Client: The target is a polymerase nucleotidyl transferase domain-containing protein from Bacteria, and the binder is a 112-residue nanobody. Both are numbered sequentially along the chains given here, not by an antibody scheme.
Target sequence: MSVSQIKTKIKKQELFLKSEFRVKKIGVFGSYSRNEQKKRSDIDILVEFSEEPGLFKFLALEEFLSQILNAKVDLVMKSALKPHIGKMILKEVNYI
Starting nanobody: EVQLVESGGGLVQAGGSLRLSCVASGIILSDYYMAWYRQPPGNERDWVATIIGRNAVYADSVKGRFTVSRDNAKNTLYLQMNSLEPEDTATYYCWDLERRIWGQGTLVTVSS

A model of the two together, with the target as the first chain:
């Protein structure tokens, strides 16, 4: 699955992501963003919320994204990024 | 014993309808995150639909044809399947995110 296909699948759910999960911005980073993914590579997703969720709702969002993408999703909040690693991720992220 | 049990599968002709049930036993059906998956013969398990609270989201291949609902009084999750196509042939499973348990599955065969 390409990064373009990932973005299309997530974009189709944009209103639901906003209303149910309060997603403000969402993007792809990591191996898929660099076109270095292997078969069964995890999909790294960066997310910002308009209203930060509790732990269970965050895990539900991660599971939901895994369902629609048919792949394991590693979901990361922008607000949880450490400064050094965060700068690297933000340089490569493909926002949707 | 704690389990999810699917039923309502069977043989149906293309264009037909079926309603699948997923009954929770030994637990109360989750009020939040439940899903339906299906596994076509010889293939991997595919996502079909998710219900989160009162809102449902569907895979593109079933949108407009399938409806997920729940009846908390009956401790049951439903999948209404209309306008069935041969490509819908699969074993259908329900999934409880909170408890991370699967049902045993119910076979749906759609003939042309």
């Amino acid at each position: 699955m390409s990064v373009s296909q990932i973005k299309t699948k997530i974009k189709k759910q944009e209103l639901f992501l906003k209303s149910e999960f309060r997603v403000k911005k969402i993007g792809v980073f990591g191996s898929y963003s660099r076109n270095e993914q292997k078969k069964r590579s995890d999909i790294d997703i960066l997310v910002e919320f308009s209203e930060e969720p509790g732990l269970f709702k965050f895990l539900a969002l991660e599971e939901f994204l895994s369902q629609i993408l048919n792949a394991k999703v590693d979901l990361v909040m922008k607000s949880a990024l450490k400064p050094h690693i965060g700068k690297m991720i933000l340089k490569e992220v493909n926002y949707i | 014993e704690v389990q999810l049990v699917e039923s309502g599968g069977g043989l149906v002709q293309a264009g037909g309808s079926l309603r699948l049930s997923c009954v929770a036993s030994g637990i109360i059906l989750s009020d939040y995150y439940m899903a339906w998956y299906r596994q076509p013969p010889g293939n991997e398990r595919d996502w079909v639909a998710t219900i989160i609270g009162r809102n449902a989201v569907y895979a593109d291949s079933v949108k407009g044809r399938f409806t997920v609902s729940r009846d908390n009084a009956k401790n049951t999750l439903y999948l209404q399947m209309n306008s069935l196509e041969p490509e819908d042939t699969a074993t259908y499973y329900c999934w409880d995110l909170e408890r991370r348990i699967w049902g045993q599955g119910t076979l749906v065969t759609v003939s042309s």
Where does the nanobody sit?

Consultant: On a mostly helical surface. The target's F16, F21, F56, L59, A60, F64 and I68 make it greasy, while K12, E20, K57, E63 and Q67 add charge and polarity. In the starting design, CDR1 contributes Y32 and Y33, CDR2 contributes T50, I52, N55 and V57, and CDR3 contributes L97 and E98. Framework residues Y37, W47 and D60 also make contact, D60 through a salt bridge with the target's K12. The structures and the binding outcomes alike are computed, and no experiment has tested them.

Client: The starting design is the first incumbent. Give a verdict on Y32F: tighter, looser, or same predicted binding?

Consultant: Looser, by prediction, so the incumbent stays. Y32, in CDR1, lies against the target's F56, K57 and A60. Phenylalanine keeps the ring and drops only the hydroxyl, yet the model no longer places the side chain with confidence. Y32 has no hydrogen bond to the target here, so the contacts don't explain the loss.

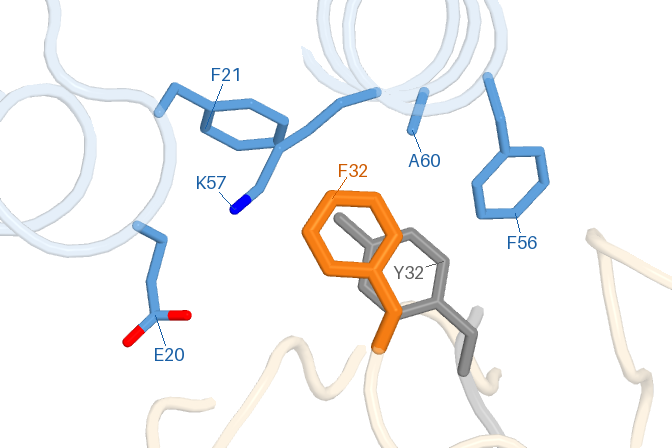
Y32F near the target's E20, F21, F56, K57 and A60 (blue), with the old side chain in gray and the new one in orange. Only one of the repeated predictions is pictured each time, with dashes for its possible hydrogen bonds; some don't hold up in repeat predictions, and the text doesn't count them.

Client: Would I52R tighten or loosen the predicted grip on the target?

Consultant: Loosen it, the predictions say, and the incumbent is unchanged. I52 sits in CDR2 and presses on the target's F16, E20 and F21. Arginine could in principle pair with the acidic E20, but the model finds no reliable position for it. A likely reason is that a long, charged side chain is a poor replacement for a greasy one beside two phenylalanines.

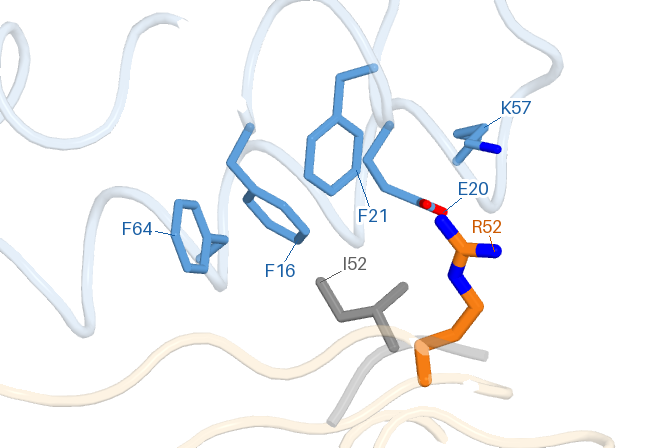
I52R, laid onto the earlier design's pose, with the target's F16, E20, F21, K57 and F64.

Client: Is the L97I variant worth synthesizing if my goal is tighter predicted binding?

Consultant: No, it is predicted to bind less well, and the incumbent stands. L97, in CDR3, touches the target's F56, A60 and E63. Isoleucine is just as greasy and about the same size, but its placement in the model is uncertain. Side-chain shape may matter here, since little else differs, though the contacts can't confirm it.

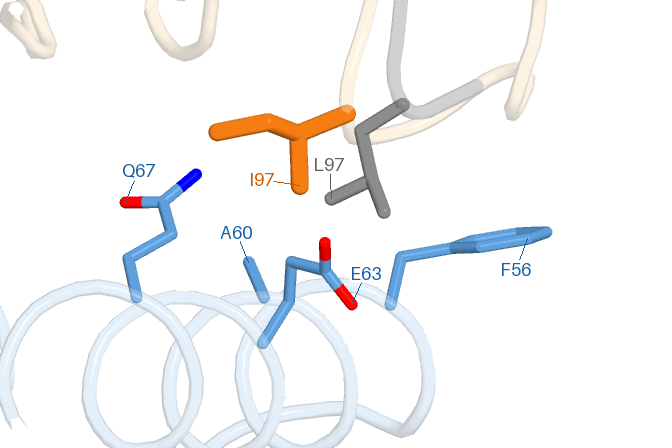
L97I with the target's F56, A60, E63 and Q67.

Client: Back to CDR1. Give a verdict on Y32L: tighter, looser, or same predicted binding?

Consultant: Same, as far as the predictions can tell, so the incumbent is kept. Leucine gives up nearly all of the tyrosine's contact with F56, K57 and A60, leaving only a faint touch on F56. The neighboring Y33 also loses its hydrogen bond to the backbone of the target's F64. Those losses might have been expected to lower the predicted affinity, so the contacts don't explain the unchanged result.

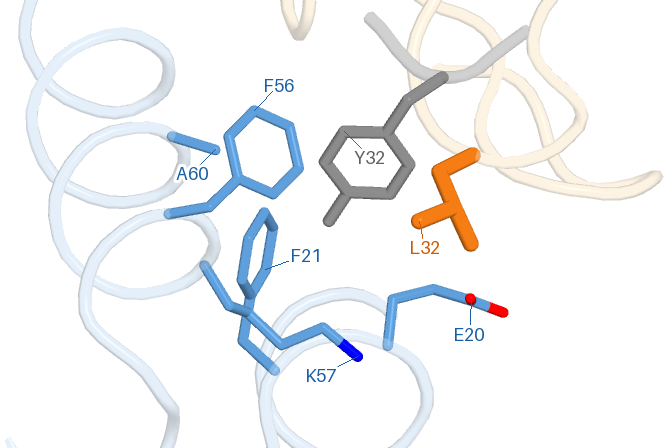
Y32L beside the target's E20, F21, F56, K57 and A60.

Client: Would I52K tighten or loosen the predicted grip on the target?

Consultant: Loosen it, on the computed ranking, and the incumbent remains. The starting isoleucine rests on F16, E20 and F21, and the lysine has no dependable place in the model. As with arginine, the probable problem is a positive charge put where the target offers mainly aromatic surface. Having E20 nearby doesn't appear to make up for it.

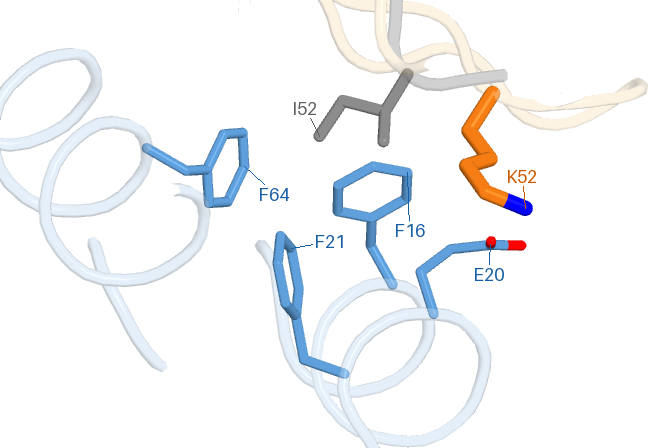
I52K with the target's F16, E20, F21 and F64.

Client: Is the I52F variant worth synthesizing if my goal is tighter predicted binding?

Consultant: Yes, likely worth it: it is predicted to bind better, and it becomes the incumbent. F52 keeps the contacts with F16, E20 and F21 and reaches F64 as well. Elsewhere, Y32 gains a hydrogen bond to E20 and Y37 gains one to E63, while Y33 swaps its contacts with F64 for one with F56. A larger, aromatic side chain plausibly covers more of this greasy patch.

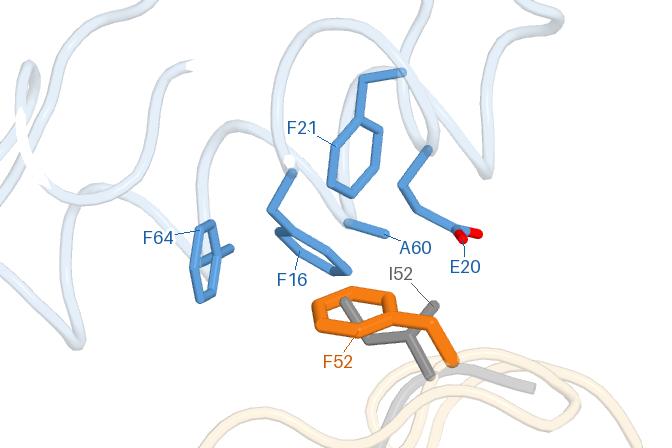
I52F with the target's F16, E20, F21, A60 and F64.

Client: The next step joins two changes on that incumbent. Give a verdict on N55R+L97F: tighter, looser, or same predicted binding?

Consultant: Tighter, by prediction, and the pair is carried forward. In CDR2, N55 only grazes F16 and E20, whereas R55 lies on F16, hydrogen-bonds to S19 and forms a salt bridge with E20. In CDR3, F97 keeps L97's contacts with F56, A60 and E63 and adds L59. Both changes look favorable, one by charge and the other by aromatic size, but they come together, so neither can be credited alone.

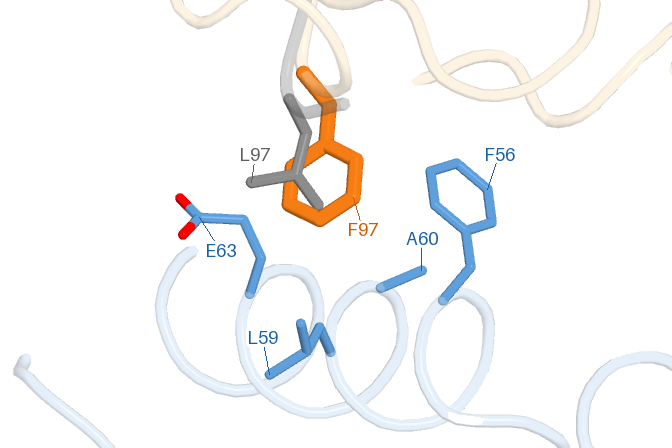
L97F with the target's F56, L59, A60 and E63.

Client: Would F52K tighten or loosen the predicted grip on the target?

Consultant: Loosen it, and by a large margin in the predictions, so the incumbent holds. F52 now leans on F16, F21 and F64, and the lysine that replaces it can't be placed with confidence. The inference is the same as before: this cluster of phenylalanines favors a greasy side chain over a charged one.

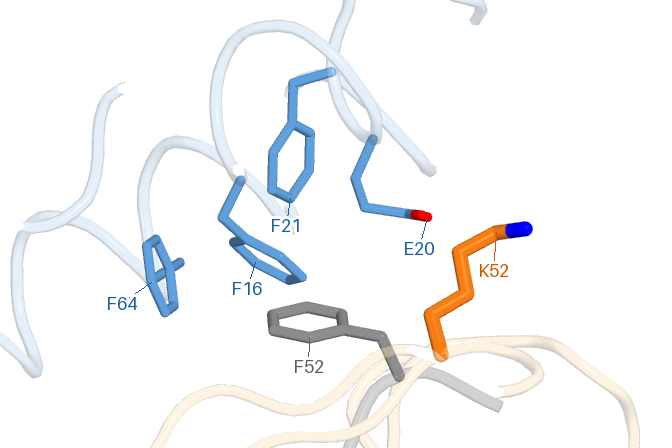
F52K with the target's F16, E20, F21 and F64.

Client: Is the Y33M variant worth synthesizing if my goal is tighter predicted binding?

Consultant: Yes, likely worth it: the predicted binding improves, and M33 joins the incumbent. Y33, in CDR1, touches A60, E63 and Q67 and makes hydrogen bonds to Q67 and to the backbone of F64. Methionine gives up both hydrogen bonds but stays against A60 and E63 and now packs against F64. Perhaps a flexible, nonpolar side chain suits this stretch well enough to outweigh the lost polar contacts.

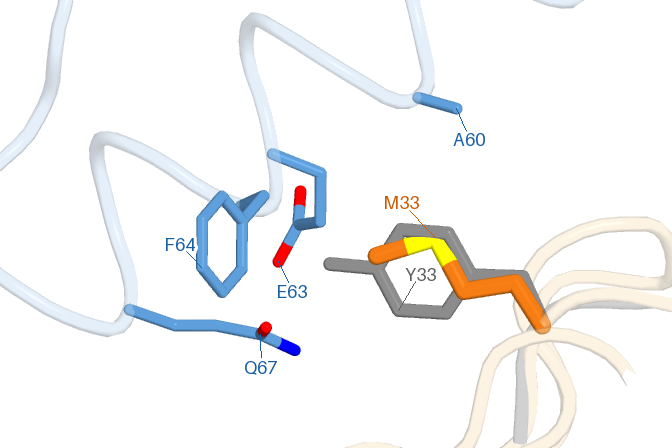
Y33M with the target's A60, E63, F64 and Q67.

Client: Give a verdict on E98N: tighter, looser, or same predicted binding?

Consultant: Same, according to the predictions, so the incumbent doesn't change. E98, in CDR3, lies against the target's F56, and asparagine makes only slight contact there. The change removes a negative charge and shortens the side chain. Since the glutamate forms no salt bridge with the target, there is probably little to lose by removing it.

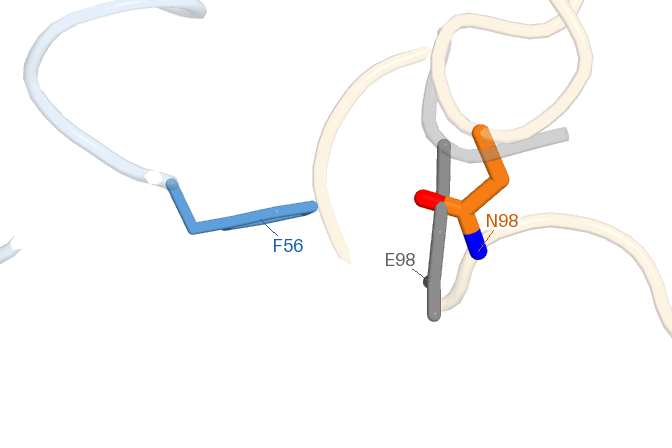
E98N beside the target's F56.

Client: Would V57T tighten or loosen the predicted grip on the target?

Consultant: Loosen it, the predictions indicate, and the incumbent stays. V57, in CDR2, packs against F16 and F64. Threonine keeps both contacts and even adds a hydrogen bond to Q13. Meanwhile Y32 loses its hydrogen bond to E20, and F52 loses its contact with F64. The polar gain apparently doesn't repay those losses around a greasy site.

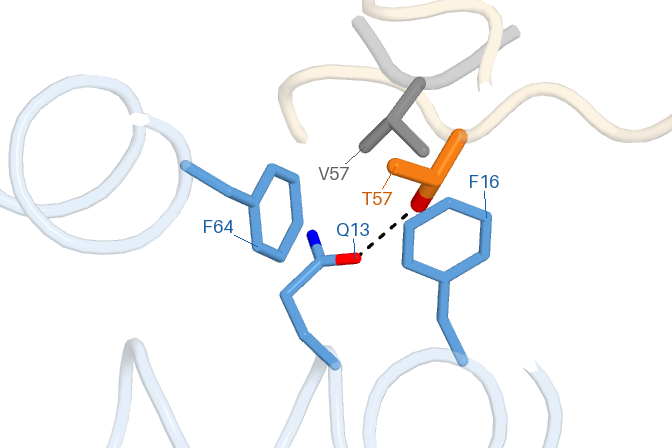
V57T with the target's Q13, F16 and F64.

Client: Is the T50S+R55F variant worth synthesizing if my goal is tighter predicted binding?

Consultant: No, the predictions put it behind the incumbent, which is kept. Both positions are in CDR2. S50 preserves T50's hydrogen bond to Q67. R55 lies on F16 and hydrogen-bonds to S19, and F55 keeps the first contact but loses the second. That lost polar contact is the likelier cause, though the two changes weren't separated.

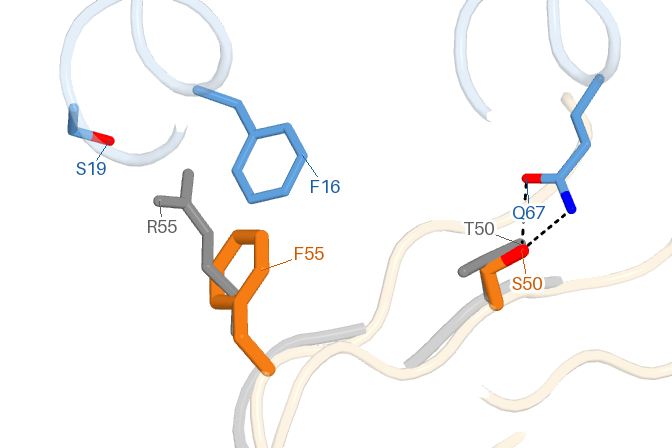
T50S and R55F with the target's F16, S19 and Q67.

Client: Give a verdict on Y32D+W95Y: tighter, looser, or same predicted binding?

Consultant: Much looser, by prediction, so the incumbent remains. In the incumbent, Y32 hydrogen-bonds to E20 and rests on E20, F56 and K57, while W95, in CDR3, only brushes E63. Neither new side chain has a trustworthy position in the model. Aspartate would bring a negative charge close to the acidic E20, a plausible source of repulsion, but the pair can't show how much each change contributes.

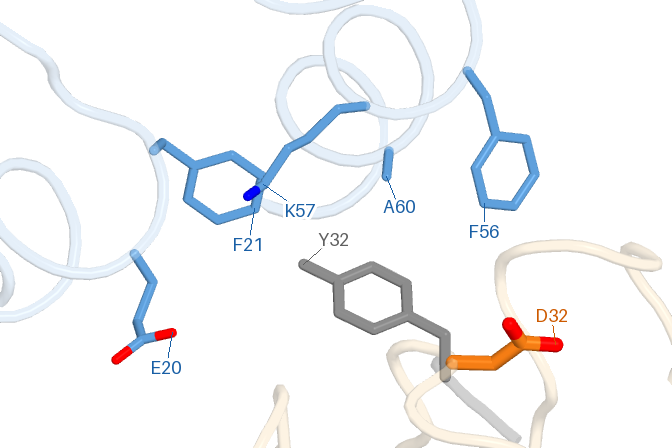
Y32D with the target's E20, F21, F56, K57 and A60.

Client: Would Y32S, on its own, tighten or loosen the predicted grip on the target?

Consultant: Loosen it, and the predicted drop is large, so the incumbent stands. Serine keeps a hydroxyl but has no ring, and the model can't settle where it goes. It is probably too small to replace tyrosine's contacts with E20, F56 and K57. Here Y32 is the only change, so the loss does belong to this position.

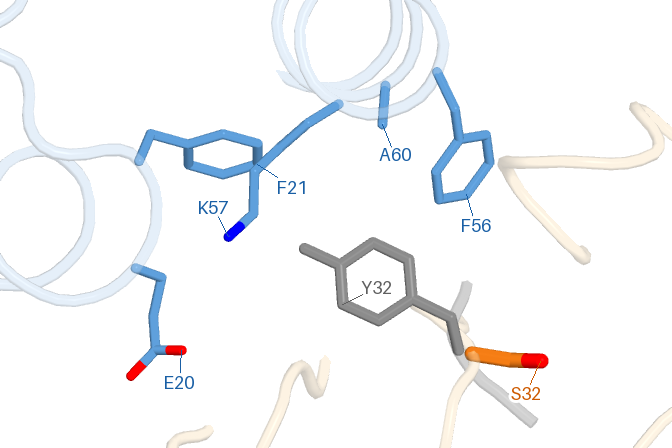
Y32S with the target's E20, F21, F56, K57 and A60.

Client: Is the A35K variant worth synthesizing if my goal is tighter predicted binding?

Consultant: No, it is predicted to bind far less well, and the incumbent is unchanged. A35, in CDR1, is a small residue that makes only light contact with the target's Q67. Lysine is much longer and charged, and no reliable placement emerges for it. The likely trouble is bulk and charge forced into a spot that held a tiny, nonpolar side chain.

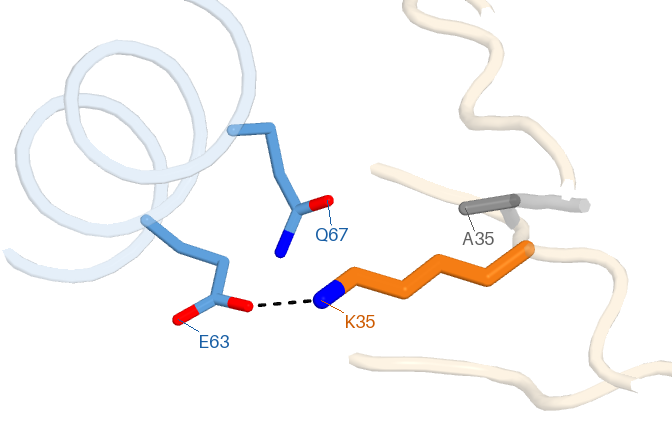
A35K with the target's E63 and Q67.

Client: Give a verdict on Y32H+F97Y: tighter, looser, or same predicted binding?

Consultant: Much looser, on the predictions, and the incumbent stays. Y32 has its hydrogen bond to E20 and its contacts with E20, F56 and K57, and F97 covers F56, L59, A60 and E63. Neither replacement is placed confidently, though both keep an aromatic ring. The hydroxyl that tyrosine adds at 97 may sit poorly on a greasy surface, but the pairing leaves the blame unassigned.

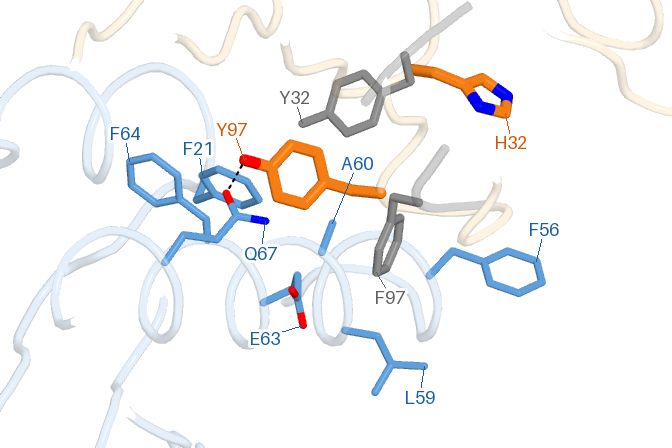
Y32H and F97Y with the target's F21, F56, L59, A60, E63, F64 and Q67.

Client: Would E98P tighten or loosen the predicted grip on the target?

Consultant: Tighten it, by prediction, and P98 enters the incumbent. Proline keeps E98's contact with F56, while R100, also in CDR3, gains a salt bridge with E63. Y32 loses its contact with K57. Removing the negative charge can't be the whole story, because E98N did that without a gain. Proline's rigid, nonpolar ring may be what helps.

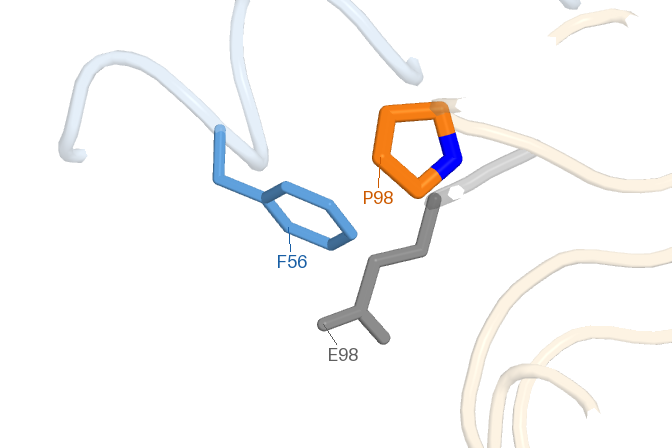
E98P beside the target's F56.

Client: Which design is the overall best, then?

Consultant: The incumbent after E98P. It carries Y33M, I52F, N55R, L97F and E98P, and is predicted to bind far better than the starting design.
Final nanobody: EVQLVESGGGLVQAGGSLRLSCVASGIILSDYMMAWYRQPPGNERDWVATIFGRRAVYADSVKGRFTVSRDNAKNTLYLQMNSLEPEDTATYYCWDFPRRIWGQGTLVTVSS

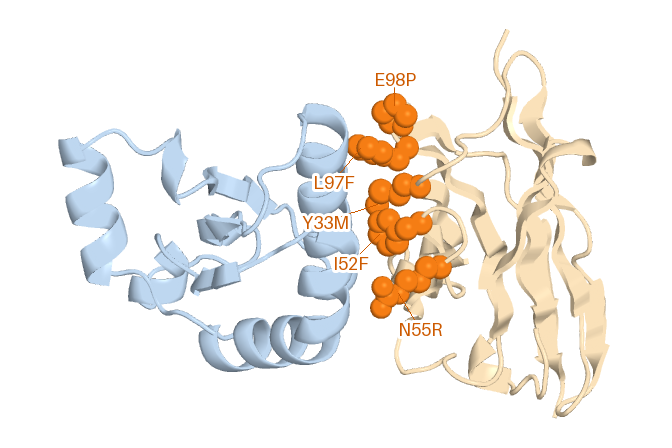
The whole final complex, with the target in pale blue, the binder in pale orange, and the side chains that differ from the start as orange spheres.

Client: What does this target want from a binder?

Consultant: Above all, the predictions favor greasy side chains over its phenylalanines. Position 52 is the clearest case: phenylalanine is preferred to isoleucine against F16, F21 and F64, and lysine and arginine are disfavored. At 97, phenylalanine covers F56, L59, A60 and E63, but its predicted benefit arrived together with R55, and isoleucine is disfavored. Methionine is favored at 33, and valine is preferred to threonine at 57. At 98, proline is favored against F56, while asparagine changes nothing.

Polar groups seem to help mainly around the edge. R55 reaches S19, T50 and Y37 hydrogen-bond to Q67, D60 pairs with K12, and R100 pairs with E63. Of these, only 55 and 50 were varied, and never alone.

The predictions favor keeping tyrosine at 32, where it bonds to E20 and touches F56. Serine there is predicted to be very costly, although leucine looked neutral in the starting design. They also advise against lysine at 35 and positive charge at 52.